Reading a nanobody interface one edit at a time

The starting design is a nanobody that sits against helices and adjoining loops of a dinitrogenase iron-molybdenum cofactor biosynthesis protein from Synergistota. All structures here are predicted, and every verdict on binding is computed from them rather than measured.

Target sequence: MKIAIASEGQTLESPVAERFGRCPFFLIVEEEGTLLEAISNDATKASHGAGGMAVQTIAAHGVSALIAPRLGPNATMALKASGIRAFESSGQSCKEALEDFKKGSLKEIPLN

Starting nanobody: EVQLVESGGGLVQAGGSLRLSCVASGIDLSLSLQAWYRQPPGNERDWVATIVKSVTKEADSVKGRFTVSRDNAKNTLYLQMNSLEPEDTATYYCWDLLADIWGQGTLVTVSS

Structure prediction before any mutation:
């Protein structure tokens, strides 16, 4: 099971990003905690539609779950269409967020 | 002048097969995520399957019976539907994420 984390930086010590669609990086991690890849988010430069572009990027990496701050409606629709479940985190490192995800402590974001 | 046009729907007996097509003009499908949705009579539009690059996902209700694919040279999205059941009766729509457009739909009726 692969998980994407919206991140301010390229390592698990980086903070979870404050914004999903325009976060600088996505960290692709295995469920057990291994960082597979840090990918740059091209949606940071989009004039609009950044949420959808961001979801397309992580969906193309085959993730089943996303750890991110709050989501906009375009991101929500795209995540639902991609079969990706979303879990809320902010104000902590990506490593801490991943540990909370593994414990089941993160609130799942509804995808309507 | 951007559009998606579905075709291939029709009347089929239970257990039969159909292949739906969605031809795009004015956009390049290979650059985006596409999904198939269906709307059963009197019901809401439900997600069926998604493709982005080489990654595909299908809804549990159709997994093993429906396969989504894309021919980039023809700029065409496909849905192969096998072992059709009366519950599969619906109007089927294709959707492109980045352009945020829908086709007009193609009706599939599965008789028992």
């Amino acid at each position: 099971m692969k998980i994407a984390i919206a991140s301010e930086g390229q390592t698990l010590e980086s903070p979870v990003a404050e914004r999903f669609g325009r976060c600088p990086f996505f960290l692709i991690v295995e469920e057990e905690g291994t960082l597979l890849e840090a990918i740059s988010n091209d949606a940071t430069k989009a004039s609009h539609g950044a949420g959808g572009m961001a979801v397309q990027t992580i969906a193309a990496h085959g993730v089943s779950a996303l750890i991110a701050p709050r989501l906009g409606p375009n991101a929500t629709m795209a995540l639902k269409a991609s079969g990706i479940r979303a879990f809320e985190s902010s104000g902590q490192s990506c490593k801490e967020a991943l540990e909370d995800f593994k414990k089941g402590s993160l609130k799942e974001i509804p995808l309507n | 002048e951007v559009q998606l046009v579905e075709s291939g729907g029709g009347l089929v007996q239970a257990g039969g097969s159909l292949r739906l097509s969605c031809v795009a003009s004015g956009i390049d499908l290979s650059l985006s995520l596409q999904a198939w949705y269906r709307q059963p009579p009197g019901n809401e539009r439900d997600w069926v399957a998604t493709i982005v690059k080489s990654v595909t996902k299908e809804a549990d209700s159709v997994k093993g019976r429906f396969t989504v694919s894309r021919d980039n040279a023809k700029n065409t999205l496909y849905l192969q539907m096998n072992s059709l059941e009366p519950e599969d009766t619906a109007t089927y729509y294709c959707w492109d994420l980045l352009a945020d457009i829908w086709g007009q739909g193609t009706l599939v009726t599965v008789s028992s």

Numbering runs sequentially along each chain and follows no antibody scheme. In CDR1, the binder's L31 and L33 make backbone hydrogen bonds to target Q56. In CDR2, V52 rests on target A59 and A60, K53 and V55 lie by that same A60, and K57 hydrogen bonds to the backbone of target V63 and S82. Binder T50 and framework W47 both touch target A81 and hydrogen bond to its backbone. CDR3 supplies the hydrophobic W95, L97 and L98, while framework W102 leans on target M77. This design is the first running best, and each trial edits the running best and is compared with it.

Trial 1 is L98Q, and from what the model says, it likely has little effect on binding. The binder's leucine lies against target M53 and Q56, whereas glutamine hydrogen bonds to Q56. Binder L33 meanwhile loses its backbone bond to that residue. The polar contact gained may roughly balance what is given up. The running best stays as it is.

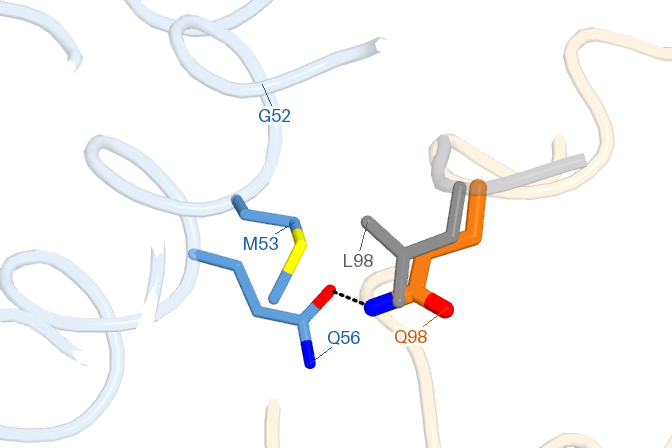
L98Q beside target G52, M53 and Q56, with the old side chain in gray, the new one in orange and the target's residues in blue. Dashes in these pictures mark polar contacts in a single prediction; some don't hold up in repeat predictions, and the text doesn't count them.

Trial 2 looks at L97F, and the predicted call is much reduced binding. Binder L97 fits against target G52, Q56 and A78. With phenylalanine, the model cannot place the nanobody reliably, so there are no new contacts to read. A broad, rigid ring may suit this spot less well than leucine's branched tip. The edit is dropped.

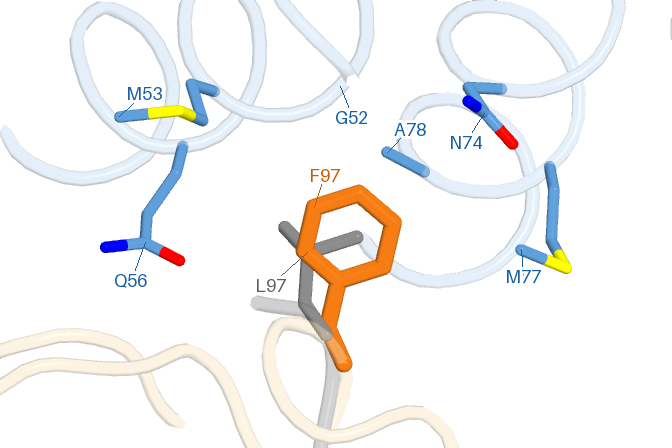
L97F with target G52, M53, Q56, N74, M77 and A78.

Trial 3, L97S+L98T, is flagged for a large predicted loss of affinity. Two CDR3 leucines that together cover target G52, M53, Q56 and A78 become short, polar residues, and no dependable pose emerges. Loss of hydrophobic cover is a reasonable explanation, though the blame cannot be divided between the edits. Neither is kept.

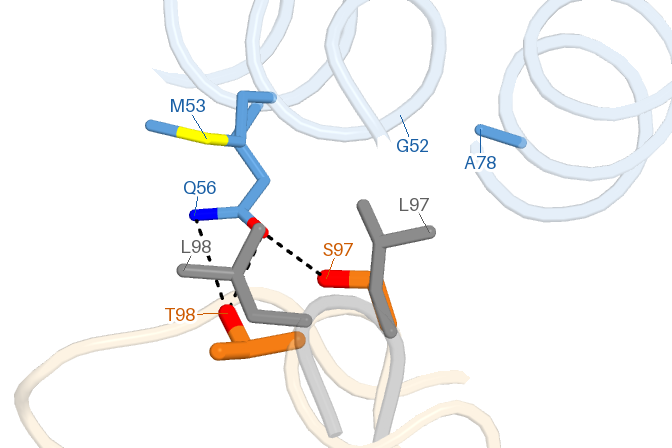
L97S+L98T with target G52, M53, Q56 and A78.

Trial 4 is L31S+L97V, which the model says likely diminishes binding. Binder L31 bonds to target Q56 through its backbone, something serine could also do in principle. Valine at 97 stays hydrophobic but is a carbon shorter and may not reach target G52, Q56 and A78 as leucine does. The pose is uncertain and either edit could be responsible, so the starting design remains the running best.

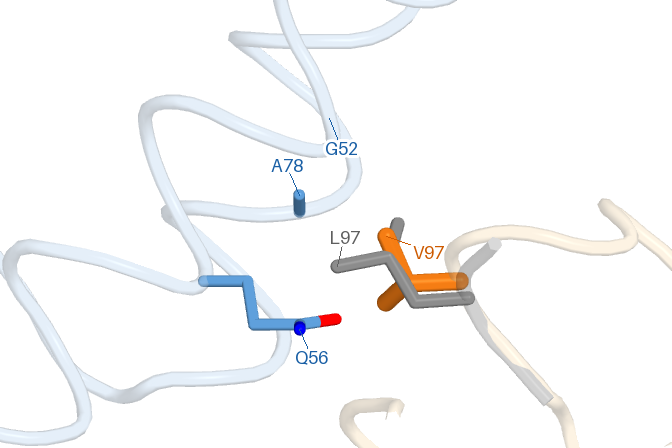
The L97V edit with target G52, Q56 and A78.

For trial 5, S32D, the predicted call is reduced binding. Binder S32 only grazes target Q56, and the aspartate variant has no trustworthy pose. So faint a contact does not explain the loss. Perhaps a negative charge disturbs the loop between binder L31 and L33, both of which bond to the target. Serine stays.

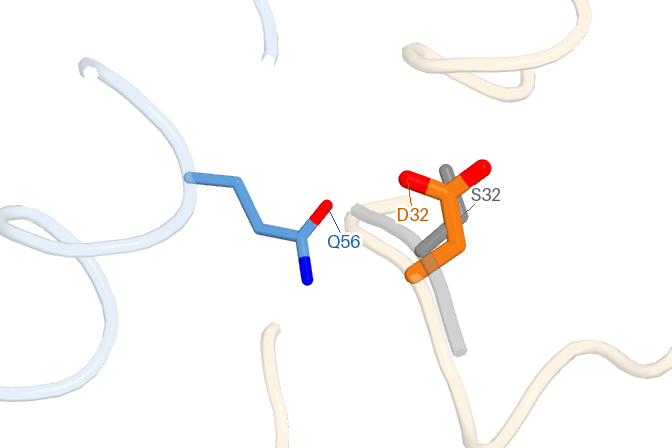
S32D next to target Q56.

Trial 6, W95Y, is flagged for a possible affinity gain. Tyrosine touches target M77 and A81, just as tryptophan does, and the differences appear nearby: binder L33 now rests on target A81 and S82, while binder L97 loses contact with target G52. The smaller aromatic side chain may let its neighbours settle more closely around A81. This variant becomes the running best.

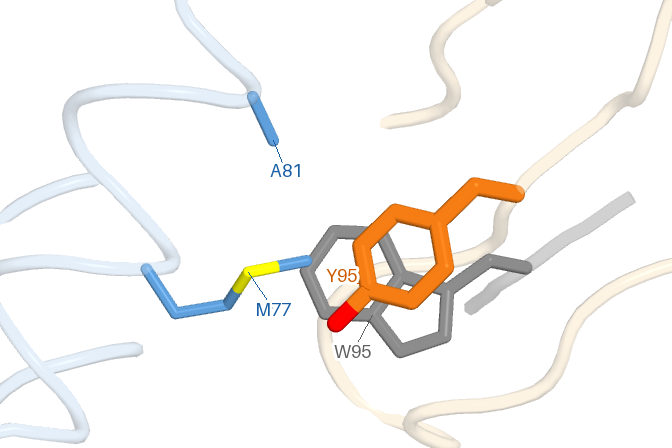
W95Y with target M77 and A81.

Trial 7 is L31T+L98Q, and by the model's account it likely enhances binding. Binder T31 retains the backbone bond to target Q56. Where binder L98 lay against Q56, glutamine only brushes it, and binder L33 loses its own backbone bond there. These contacts do not explain the gain. L98Q alone was about neutral, but that was before W95Y, so we cannot hand the credit to L31T. Both edits join W95Y in the running best.

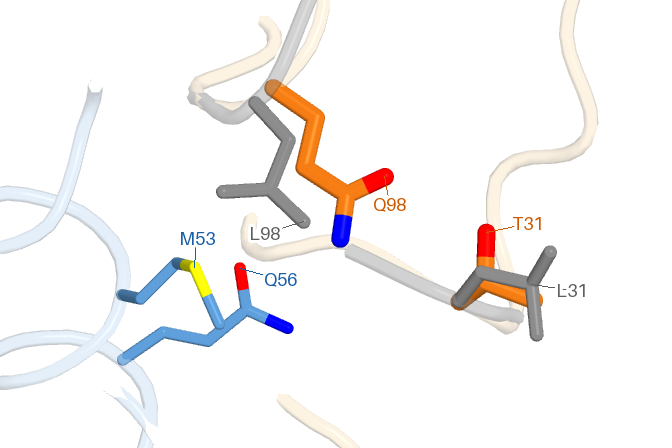
L31T+L98Q with target M53 and Q56.

Trial 8 looks at T50L, and the prediction is sharply reduced binding. Binder T50 hydrogen bonds to the backbone of target A81 and sits against target S82. Leucine is larger and has no hydroxyl, and the model finds no convincing placement for this variant. The likely lesson is that an exposed piece of target backbone needs a compact polar partner. Threonine is retained.

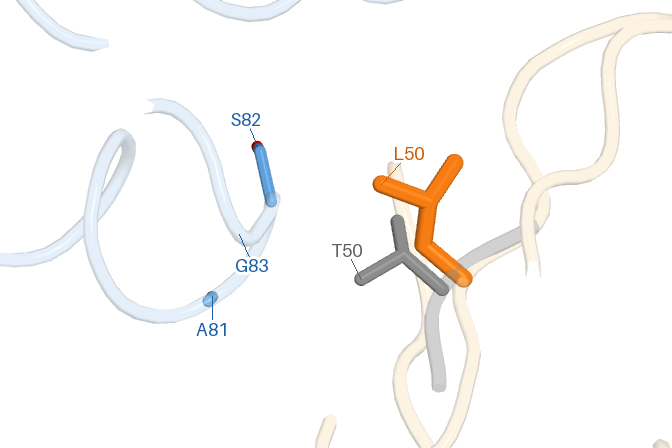
T50L with target A81, S82 and G83.

Trial 9, V52L+Y95F, draws a flag for a large predicted affinity loss. Binder V52 lies on target A59 and A60, and binder Y95 on target A81. One edit lengthens the valine, the other removes the tyrosine hydroxyl, and the pose becomes unreliable. Crowding at 52 and a lost polar group at 95 are both plausible causes, which this trial cannot separate. The running best is unchanged.

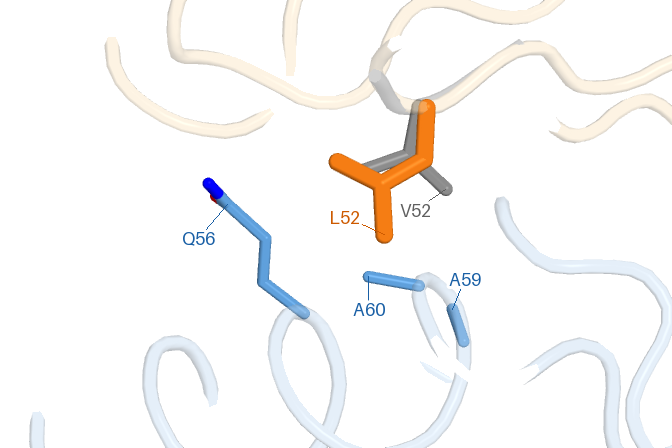
The V52L edit, with the variant laid onto the earlier design's pose, beside target Q56, A59 and A60.

Trial 10 is L33Y, which the model expects to diminish binding greatly. Binder L33 bridges the site, touching target Q56 on one side and A81 and S82 on the other. With tyrosine, no clear binding arrangement is found. A residue seated between helices probably has little room for a long aromatic side chain. Leucine stays.

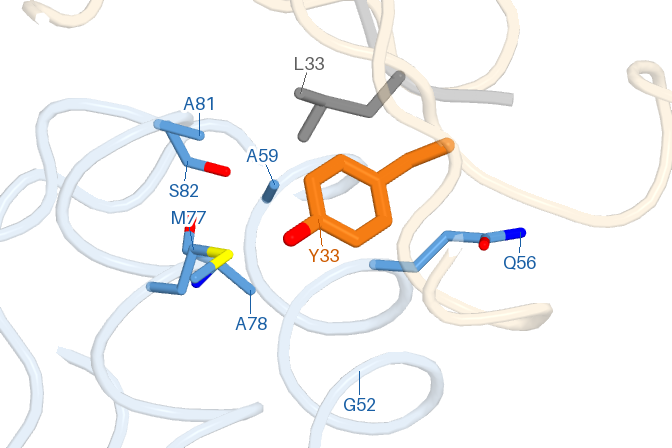
L33Y among target G52, Q56, A59, M77, A78, A81 and S82.

For trial 11, V55A, the predicted call is far weaker binding. Alanine still touches target A60, as the binder's valine does. Elsewhere, binder L97 gains contact with target Q56, and binder T31 loses its backbone bond to it. Valine's additional methyl groups may cover A60 better or help hold the nanobody in register, though the contacts only partly account for so large a drop. The edit is discarded.

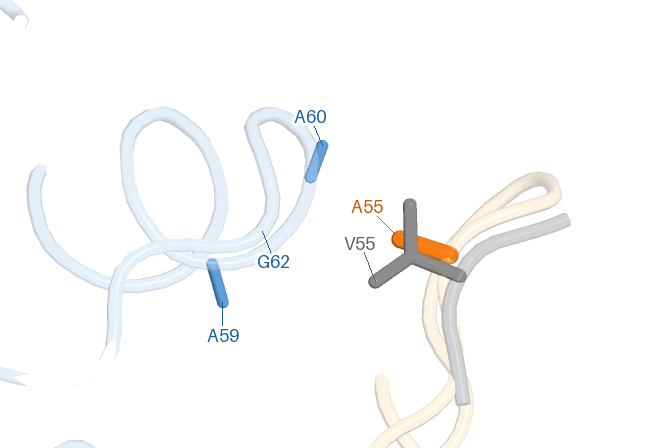
V55A with target A59, A60 and G62.

Trial 12 applies L97F to the present running best, and the flag is for a large predicted loss of affinity. Leucine here touches target A78. Phenylalanine reaches both M77 and A78, but the nanobody shifts. Binder L33 regains its backbone bond to target Q56, binder Y37 meets target M77, and binder T50 touches target A81. In exchange, L33 leaves target A81 and S82, and binder W47 leaves S82. The ring seems to win its extra contact by unseating other residues. L97 is retained.

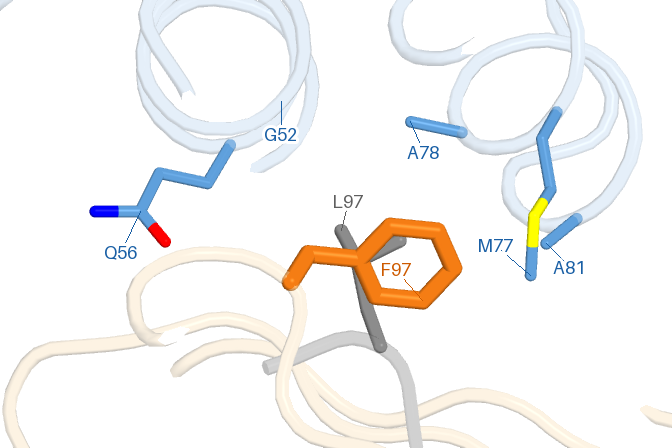
L97F with target G52, Q56, M77, A78 and A81.

Trial 13 is K53E, and from what the model says, it likely enhances binding. The binder's lysine hardly reaches target A60, whereas glutamate rests against it. Alanine has no charge, so this is no salt bridge. A closer fit of the side chain's carbon atoms may help, as may the change in overall charge. K53E is carried forward into the running best.

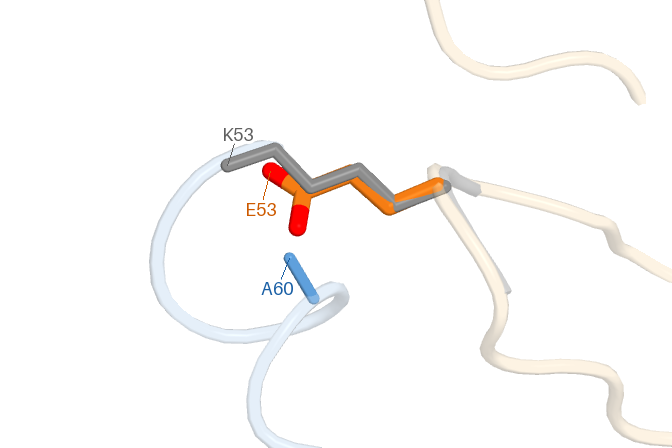
K53E beside target A60.

Trial 14 looks at E53K+K57R, and the predicted call is much weaker binding. Binder position 53 returns to a marginal contact with target A60. Binder K57 bonds to the backbone of target V63 and touches G83, while arginine lies along target G62, V63 and S64 and bonds to the backbone of V63, S82 and G83. Binder Y37 and T50 also gain bonds, to the backbone of target K80 and S82 respectively. However, binder L33 and A35 lose contact with target A81, and binder W47 loses its bond to it.

Undoing K53E presumably costs something, and arginine may add to the cost by drawing the binder off A81. Notice that new hydrogen bonds do not guarantee a better prediction. Neither edit is kept.

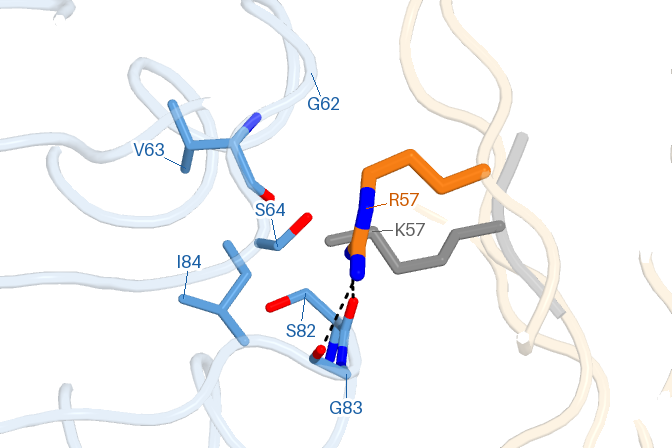
The K57R edit with target G62, V63, S64, S82, G83 and I84.

Trial 15, L33F, is flagged for a steep predicted fall in affinity. The binder's leucine touches target Q56, A81 and S82, and with phenylalanine the model cannot settle on a pose. Since this ring has no hydroxyl and fares poorly like tyrosine, aromatic bulk or shape is the likelier problem at 33. The running best stands.

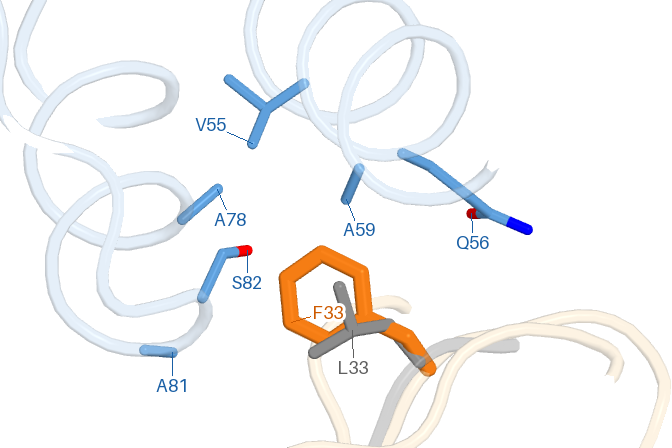
L33F among target V55, Q56, A59, A78, A81 and S82.

Trial 16 is V52I, and the model says it likely diminishes binding by a wide margin. Isoleucine touches target Q56, A59 and A60, exactly the residues valine does. Around it, binder L33 gains a backbone bond to target Q56 and binder L97 gains contact with it, but binder T31 and Q98 lose their bonds to Q56, and binder E53 leaves target A60. One extra carbon appears enough to disturb the fit along this helix, which would also be consistent with the result for V52L+Y95F. Valine stays.

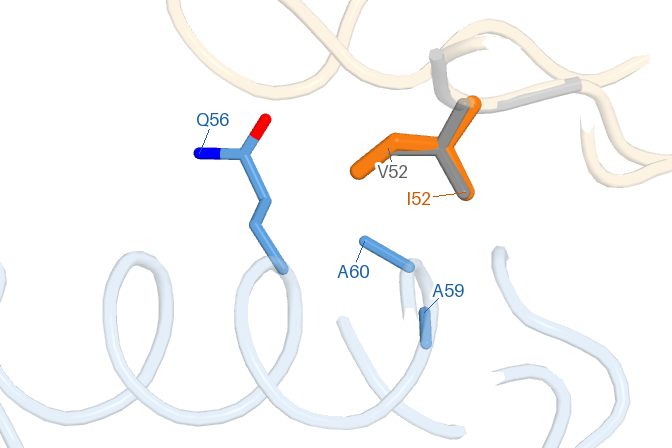
V52I with target Q56, A59 and A60.

The overall best is the design from trial 13, carrying L31T+K53E+W95Y+L98Q. It is predicted to bind far better than the start, and its interface is modelled with confidence.

Final nanobody: EVQLVESGGGLVQAGGSLRLSCVASGIDLSTSLQAWYRQPPGNERDWVATIVESVTKEADSVKGRFTVSRDNAKNTLYLQMNSLEPEDTATYYCYDLQADIWGQGTLVTVSS

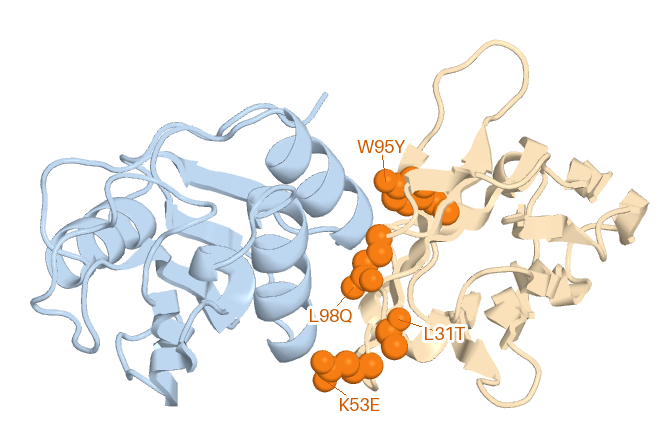
The whole final complex, with the target in pale blue, the binder in pale orange and the side chains that differ from the start as orange spheres.

What the predictions favor against this target is a close fit around its small helical residues, supported by hydrogen bonds to its backbone. Target A81 is the centre, surrounded by binder L33, A35, Y37, W47 and Y95, with Y37, W47 and T50 bonding to its backbone. Here the model prefers leucine at 33, a small hydroxyl-bearing residue at 50, and tyrosine over tryptophan at 95. Binder 97 does best as a leucine on target A78.

Along target A59 and A60, the predictions favor valine at binder 52 and 55 and glutamate at 53. Target Q56 takes hydrogen bonds from the backbone of binder T31 and from binder Q98, a pair of edits favored together. Binder K57 secures the edge through the backbone of target V63.

The predictions argue against aromatic rings at binder 33 or 97, extra bulk at 50 or 52, trimming 55 to alanine and placing aspartate at 32. Shorter residues at 97, phenylalanine at 95 and arginine at 57 also appear in poorer designs, though only alongside other edits. Above all, judge a new contact by what it displaces, especially around target A81 and Q56.